The target is a DUF4291 domain-containing protein.

Target sequence: MVALRQIRAQYDDRTIVVYQAYSSAIAEPALRAGTFVPPFSFGRMTWIKPSFLWLMHRSNWARKPGQERILAVRITREGWEEALSQAVLTTSHPDRVAQAPVHVQWDPERSLRGAALNHYSIQVGVGRGLIERYAKEWVVGITEVTSQARKAAELAQGGRAEKAKRLLPPERPYPVPRATAQRLDIDG

Starting binder sequence: MDIIDYLAEEKLDELKIGLFYRLHAFVRRHPDTGAAEEARKLMRRMYHAFDELYSDDALSVIQ

Co-folded model of the target and the binder:
């Protein structure tokens, strides 16, 4: 039985992969530099998402304007866990939300065909006070997965779901400390 | 100045989140009121303008 709210991600001993979708104007300089640089804004919250399929649903498989480039951003687990340690749920008391440097929301996980599943995926909003550290200290590298995303969408729409599934990243349960789990409503 | 234009400032992202979810909580508690419909109208405008900040679950309340 899949836990109702569980972090699932592609990760190894030192790094975790999160997804972000941007325009070419933002994505191309970031890909060249290996991290986010202008015109990427350091003055606003940036949302990072370990679920590939959730981002595909939200970005309409990279077809939504301003979200045409899908970036797989590999960050340190140390940075990811520091962000989670400072996070509050977006549904927390408004004063805590206003003051917190990191926000968490839970949304239904999505199937390959975009159907809402009976469990949730995490989205993490890295606030303005941490964006510079995110880009300069936590990001290890960025790869573009736009072509993989579009191929998976074509295969799924063409009735070739088994082939499409083989293009999906290997996401698995990510463990968190008990205190973090309690604060963020994580079940597993 | 329109509220959406005021909220567009990048430094106000935390406020956009907090306000939206306060309205969300209000609508859940008082769904069949004129005040709830006004809250939904504002939430729809915020969702349209700043959708990257809000969950898909919130959409069910404002549709």
């Amino acid at each position: 039985m899949v836990a109702l709210r569980q972090i699932r991600a592609q990760y190894d001993d030192r790094t975790i992969v999160v997804y972000q979708a941007y325009s070419s104007a933002i994505a191309e300089p970031a890909l060249r530099a290996g991290t986010f640089v202008p015109p990427f804004s350091f003055g606003r919250m940036t949302w990072i998402k370990p679920s590939f399929l959730w981002l595909m649903h939200r970005s309409n498989w990279a077809r939504k304007p301003g979200q045409e480039r899908i970036l797989a951003v590999r960050i340190t687990r140390e940075g990811w866990e520091e962000a989670l340690s400072q996070a509050v749920l977006t549904t927390s008391h408004p004063d805590r939300v206003a003051q917190a440097p990191v926000h968490v929301q839970w949304d239904p996980e999505r199937s390959l065909r975009g159907a809402a599943l009976n469990h949730y995926s995490i989205q993490v909003g890295v606030g303005r006070g941490l964006i510079e550290r995110y880009a300069k200290e936590w990001v290890v590298g960025i790869t573009e997965v736009t072509s993989q995303a579009r191929k998976a969408a074509e295969l799924a729409q063409g009735g070739r779901a088994e082939k499409a599934k083989r293009l999906l990243p290997p996401e698995r349960p990510y463990p968190v400390p008990r205190a973090t789990a309690q604060r963020l409503d994580i079940d597993g | 100045m329109d509220i959406i234009d005021y909220l567009a400032e990048e430094k106000l992202d935390e406020l956009k989140i907090g306000l939206f979810y306060r309205l969300h909580a209000f609508v859940r508690r008082h769904p069949d009121t004129g005040a709830a419909e006004e809250a939904r109208k504002l939430m729809r405008r915020m969702y349209h303008a700043f959708d990257e900040l809000y969950s898909d679950d919130a959409l069910s309340v404002i549709q």

All structures and effects described here are computed predictions, plausible but unverified by measurement.

What happens to binding in the L15E variant? It likely goes up a great deal. In the binder's second helix, Leu15 has no consistent contact, and Glu15 only grazes target Ala98. Nearby, binder Glu14 gains a hydrogen bond to the backbone of target Arg128, and binder Tyr21 settles against target Thr91 and Gln105, although binder Ser55 and Asp57 lose some contact. The benefit may be indirect, with a polar side chain helping the helix sit differently. This variant becomes the parent, the design on which further substitutions are made.

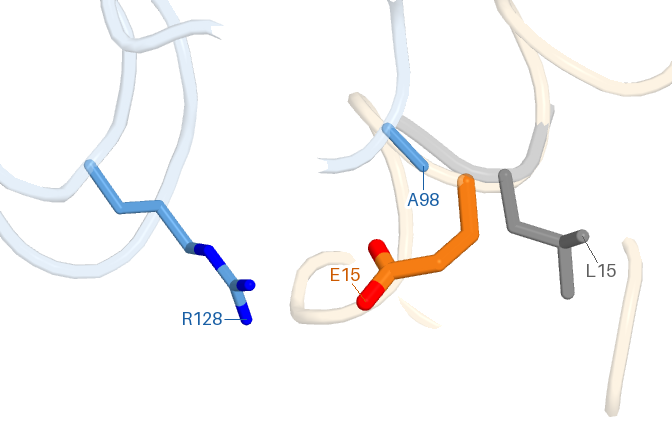
L15E beside target Ala98 and Arg128, with the old side chain gray, the new one orange and target residues blue. Dashes in these pictures mark polar contacts in a single prediction; some don't hold up in repeat predictions, and the text doesn't count them.

Would the Y21F variant be a stronger or a weaker candidate for binding the target? Weaker, the prediction suggests. Either ring rests against target Thr90, Thr91 and Gln105, but phenylalanine lacks the hydroxyl that hydrogen-bonds to Gln105. That bond may matter in this parent, and Tyr21 stays.

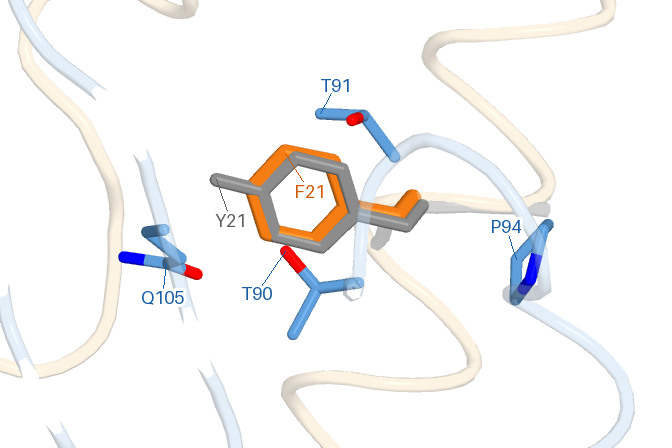
Y21F with target Thr90, Thr91, Pro94 and Gln105.

What does D57K do to affinity for the target? It is predicted to reduce it sharply. Asp57, in the binder's fourth helix, makes a backbone hydrogen bond to target Asp107. The lysine variant cannot be placed reliably on the target, so there are no new contacts to explain the cost of reversing this charge. The parent stands.

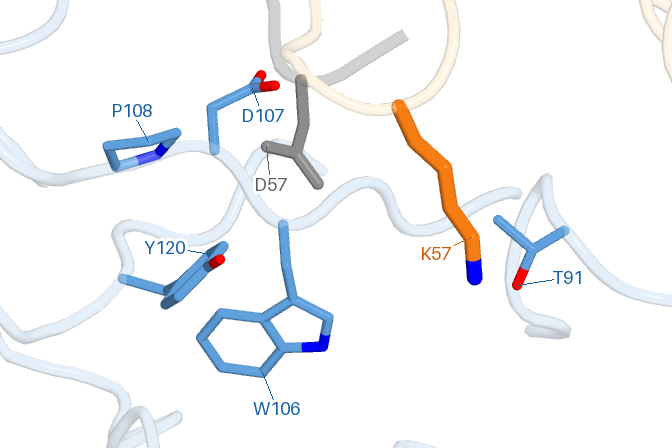
D57K with target Thr91, Trp106, Asp107, Pro108 and Tyr120.

Does the L12T variant show enhanced affinity over the parent? Yes, predicted affinity is enhanced. Leu12, in the loop before the binder's second helix, only brushes target Arg128, whereas threonine packs against it. A shorter, polar side chain plausibly fits better beside this charged residue. L12T is carried forward.

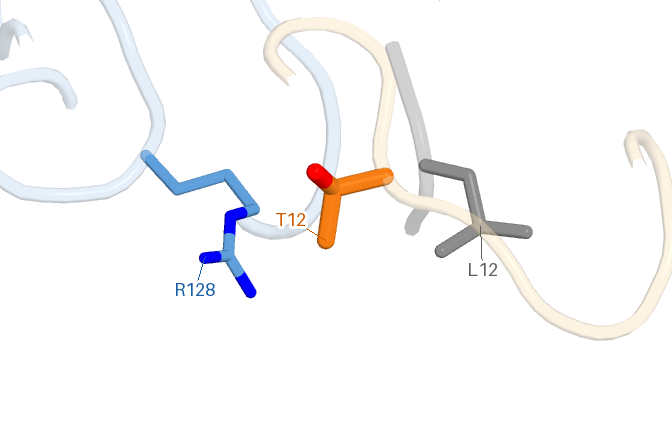
L12T beside target Arg128.

What happens to binding when Y21F is made in this new parent? It likely stays put. Again the binder's ring keeps its place against target Thr90, Thr91 and Gln105 and gives up its hydrogen bond. This time, however, binder Ser55 gains a backbone hydrogen bond to target Gln105, which may compensate. The hydroxyl's value seems to depend on context, and the parent keeps Tyr21.

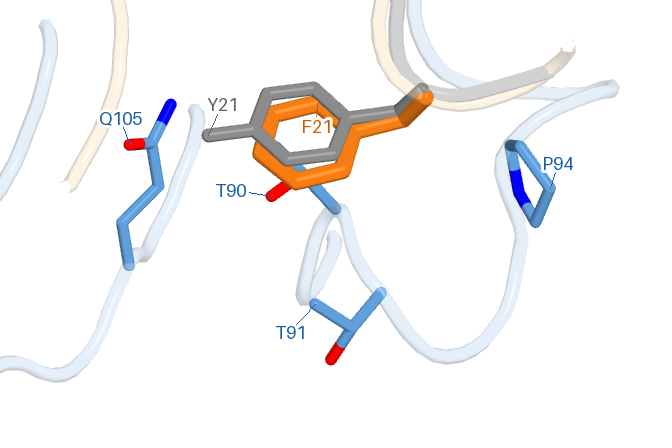
Y21F near target Thr90, Thr91, Pro94 and Gln105.

Would L53A make a stronger or a weaker binder? A weaker one, as modelled. Leu53, in a binder loop, lightly touches target Trp47 and Gln105. Alanine sits against Trp47 but no longer reaches Gln105, and binder Tyr21 also loses its packing there. Poorer coverage of target Gln105 may outweigh the contacts gained by binder Glu15, Phe50 and Asp51. The substitution is dropped.

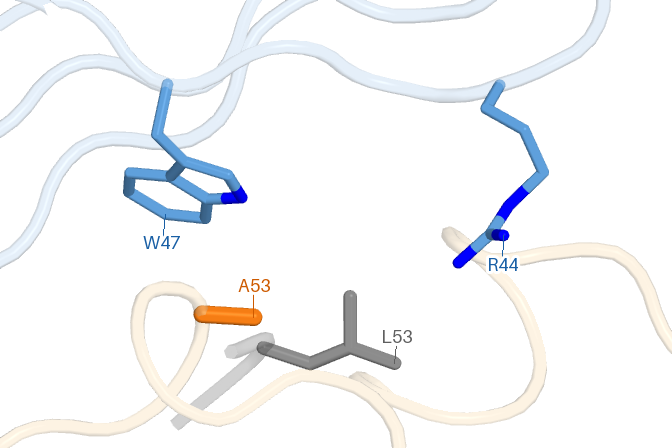
L53A with target Arg44 and Trp47.

What does L19I do to affinity? It is expected to leave it alone. Position 19 lies in the binder's second helix, and neither leucine nor isoleucine holds a lasting contact with the target. Exchanging similar hydrophobic side chains there presumably changes little, and the parent is retained.

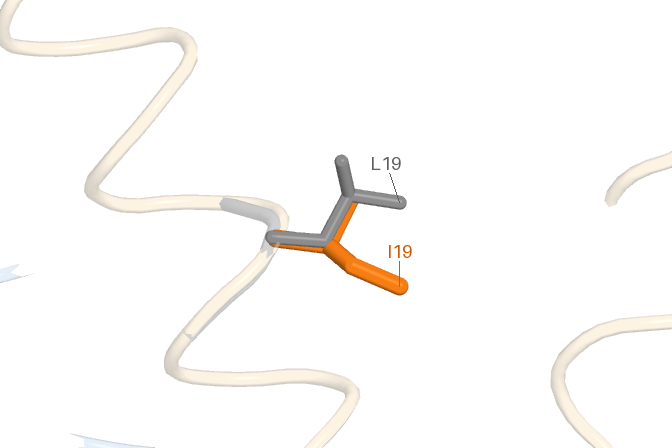
L19I, with no target residue close enough to be drawn.

Do T12N, G18A and L53Y together enhance affinity over the parent? No, predicted affinity is diminished. Binder Asn12 lies against target Arg128 as threonine did. In the second helix, Gly18 skims target Pro94 and Val97, while Ala18 presses on Val97 and Ala98. Binder Tyr53 packs against target Trp47 and hydrogen-bonds to Arg44. Elsewhere, binder Asp56 gains a salt bridge to target Arg110, but binder Tyr21 again loses its packing against target Gln105. No single substitution can be blamed, and none is kept.

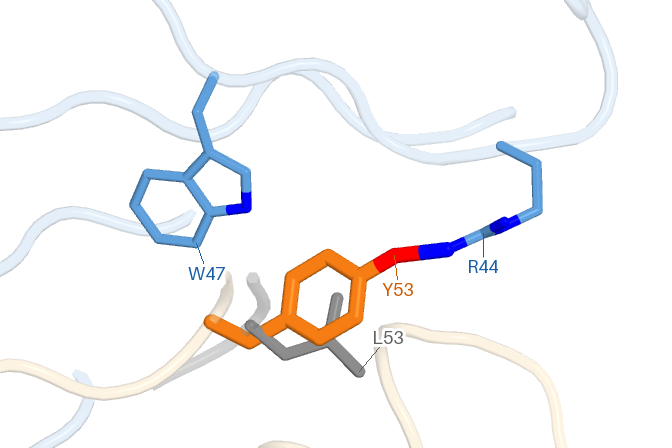
L53Y with target Arg44 and Trp47.

What happens to binding in the G18L variant? It likely falls steeply. Leucine packs against target Pro94, Val97 and Ala98, where glycine made only glancing contact. Its neighbors pay for this: binder Glu14 loses packing against target Ala98 and Arg128, and binder Ile17 against target Val97. Binder Lys16 also comes near the like charge of target Arg44. Glycine probably lets the helix lie close to the target, whereas added bulk displaces it. Gly18 stays.

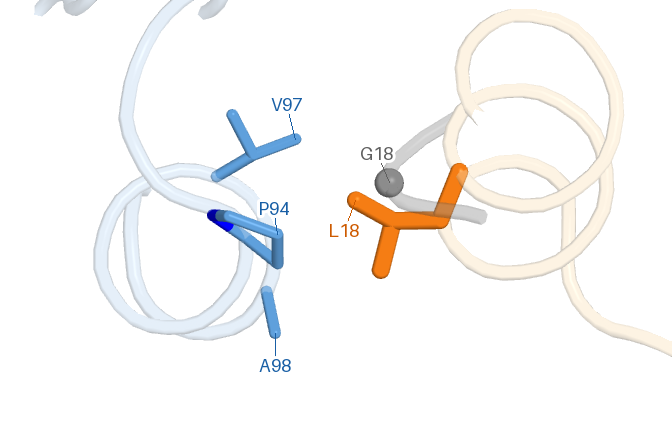
G18L with target Pro94, Val97 and Ala98.

Would a variant combining I17V, L19I and D57E be a stronger or a weaker candidate? Stronger, by prediction. In the second helix, Val17 keeps isoleucine's contacts with target Thr90, Val97 and His103 but gives up Met45. Binder Ile19 still has no regular partner. Binder Glu57 preserves the backbone hydrogen bond to target Asp107 and, despite nearing that like charge, reaches target Tyr120. Glutamate's extra length may help, and L19I alone was neutral, but the credit cannot be assigned. All three substitutions enter the parent.

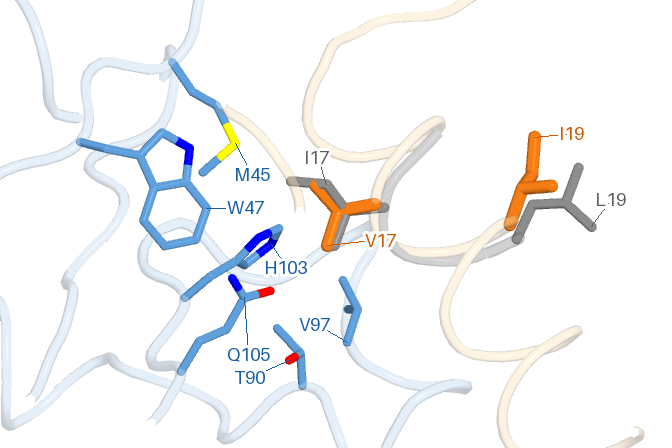
I17V and L19I with target Met45, Trp47, Thr90, Val97, His103 and Gln105.

What does S55Y do to affinity for the target? It greatly reduces the predicted affinity. Ser55, in the loop before the binder's fourth helix, nestles against target Gln105. With tyrosine, no dependable arrangement of the complex emerges. The large ring may not fit, though there are no contacts to confirm that. Ser55 is retained.

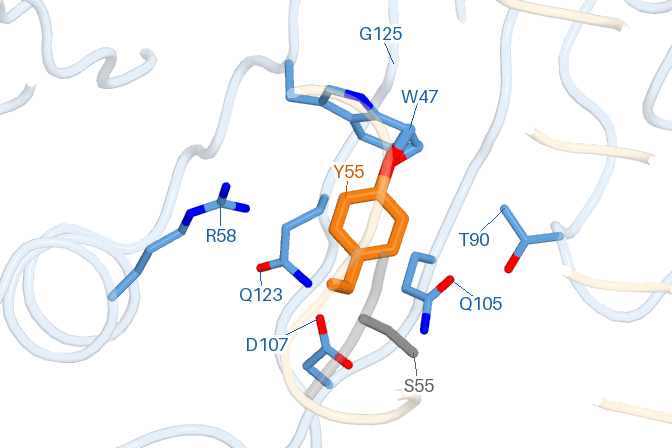
S55Y among target residues including Trp47, Arg58, Gln105 and Asp107.

Does the V17S variant show enhanced affinity over the parent? No, the computed affinity is comparable. Binder Val17 packs against target Thr90, Val97 and His103, while serine only grazes the last two. Binder Glu14 also loses packing against target Arg128. The contacts do not explain why these losses are tolerated. The parent keeps valine.

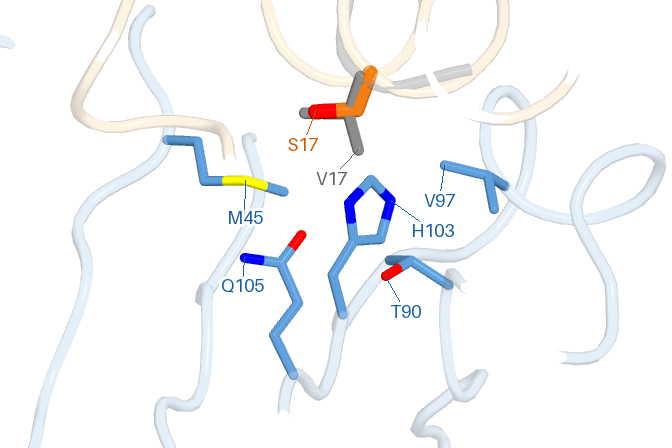
V17S with target Met45, Thr90, Val97, His103 and Gln105.

What happens to binding with L53H? It likely goes down by a wide margin. In this parent, Leu53 makes a backbone hydrogen bond to target Gln105, whereas histidine merely brushes Trp47 and Gln105. Binder Asp51 loses its backbone hydrogen bond to target Arg58, and binder Val17 and Tyr21 lose packing against target Thr90 and Gln105, respectively. Alanine and tyrosine at position 53 came with the same loss at Tyr21, which suggests that leucine helps organize this patch. Leu53 stays.

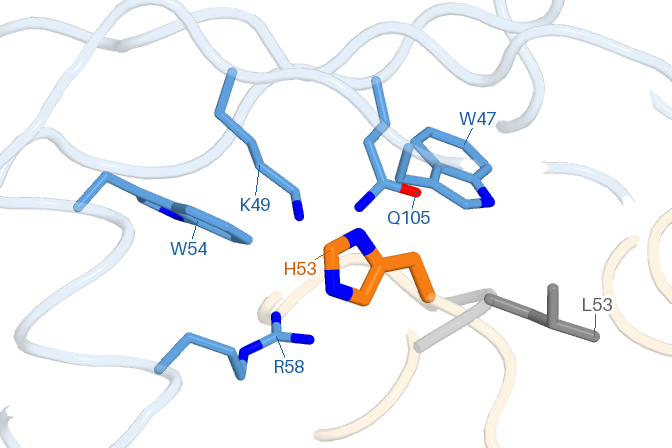
L53H with target Trp47, Lys49, Trp54, Arg58 and Gln105.

Would the D56L variant be a stronger or a weaker candidate? Neither; it is predicted to be equivalent. Asp56, in the binder's fourth helix, forms a salt bridge with target Arg58 but sits near the negative charge of target Asp107. Leucine removes both the attraction and the repulsion, keeps the backbone hydrogen bond to Asp107, and packs against target Trp54, Arg58 and Asp107. These effects appear to balance, and the parent is unchanged.

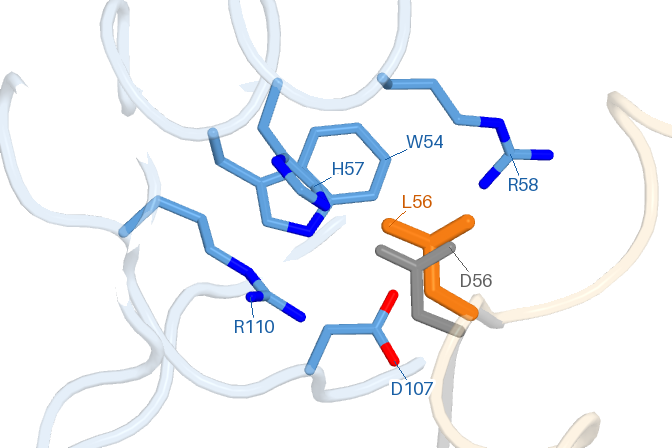
D56L with target Trp54, His57, Arg58, Asp107 and Arg110.

What do V17L, H24S and Y54Q together do to affinity? They are expected to reduce it severely. Binder Leu17 adds target Met45 and Trp47 to valine's contacts. Farther along that helix, Ser24 loses histidine's faint touch on target Thr91. In the binder's loop, Gln54 keeps tyrosine's backbone hydrogen bond to target Arg58 and adds side-chain bonding. Binder Glu52 and Ser55 gain contacts too. However, binder Asp51 loses its backbone hydrogen bond to target Arg58 and its salt bridge to target Lys64, and binder Leu53 loses its backbone bond to target Gln105. A rearranged loop may be responsible, but the trial isolates no substitution, and all three are discarded.

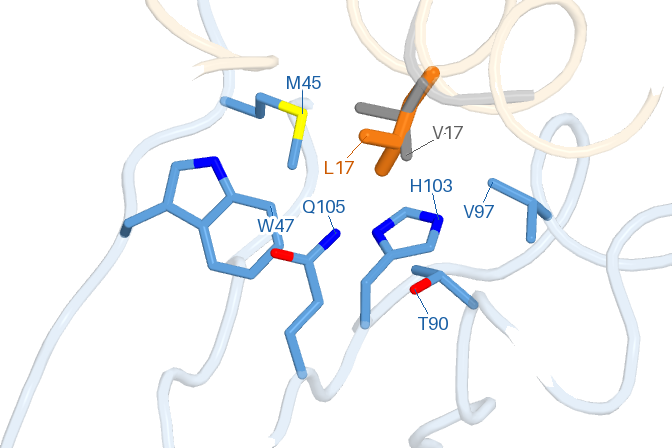
V17L with target Met45, Trp47, Thr90, Val97, His103 and Gln105.

The best design overall carries L12T, L15E, I17V, L19I and D57E. It has a confidently modelled interface and is predicted to bind far better than the starting design.

Final binder sequence: MDIIDYLAEEKTDEEKVGIFYRLHAFVRRHPDTGAAEEARKLMRRMYHAFDELYSDEALSVIQ

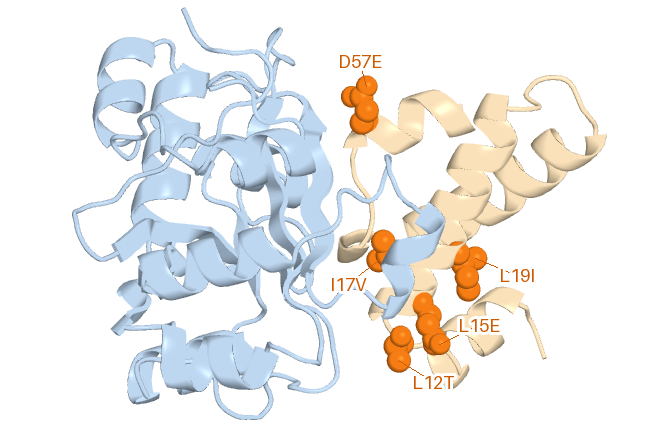
The final complex, with the target pale blue, the binder pale orange and side chains that differ from the start as orange spheres.

The predictions favor a binder that holds this target through two regions. Around the second helix, they favor threonine at 12, glutamate at 15, and acidic Asp13 and Glu14 to pair with target Arg44 and Arg128. Position 17 accepts valine or serine, position 18 does best as glycine, and an aromatic ring at 21 covers target Thr90, Thr91 and Gln105, with tyrosine the safer choice.

In the second region, binder residues 51 to 57 make backbone hydrogen bonds with target Arg58, Gln105 and Asp107. Here the predictions favor aspartate at 51 facing target Arg58 and Lys64, leucine at 53, a small serine at 55 and an acidic residue at 57, while 56 takes either aspartate or leucine. They disfavor bulk at 18 or 55, lysine at 57 and the replacements tried for Leu53, and they warn against gaining contacts at the expense of those that neighboring residues already make.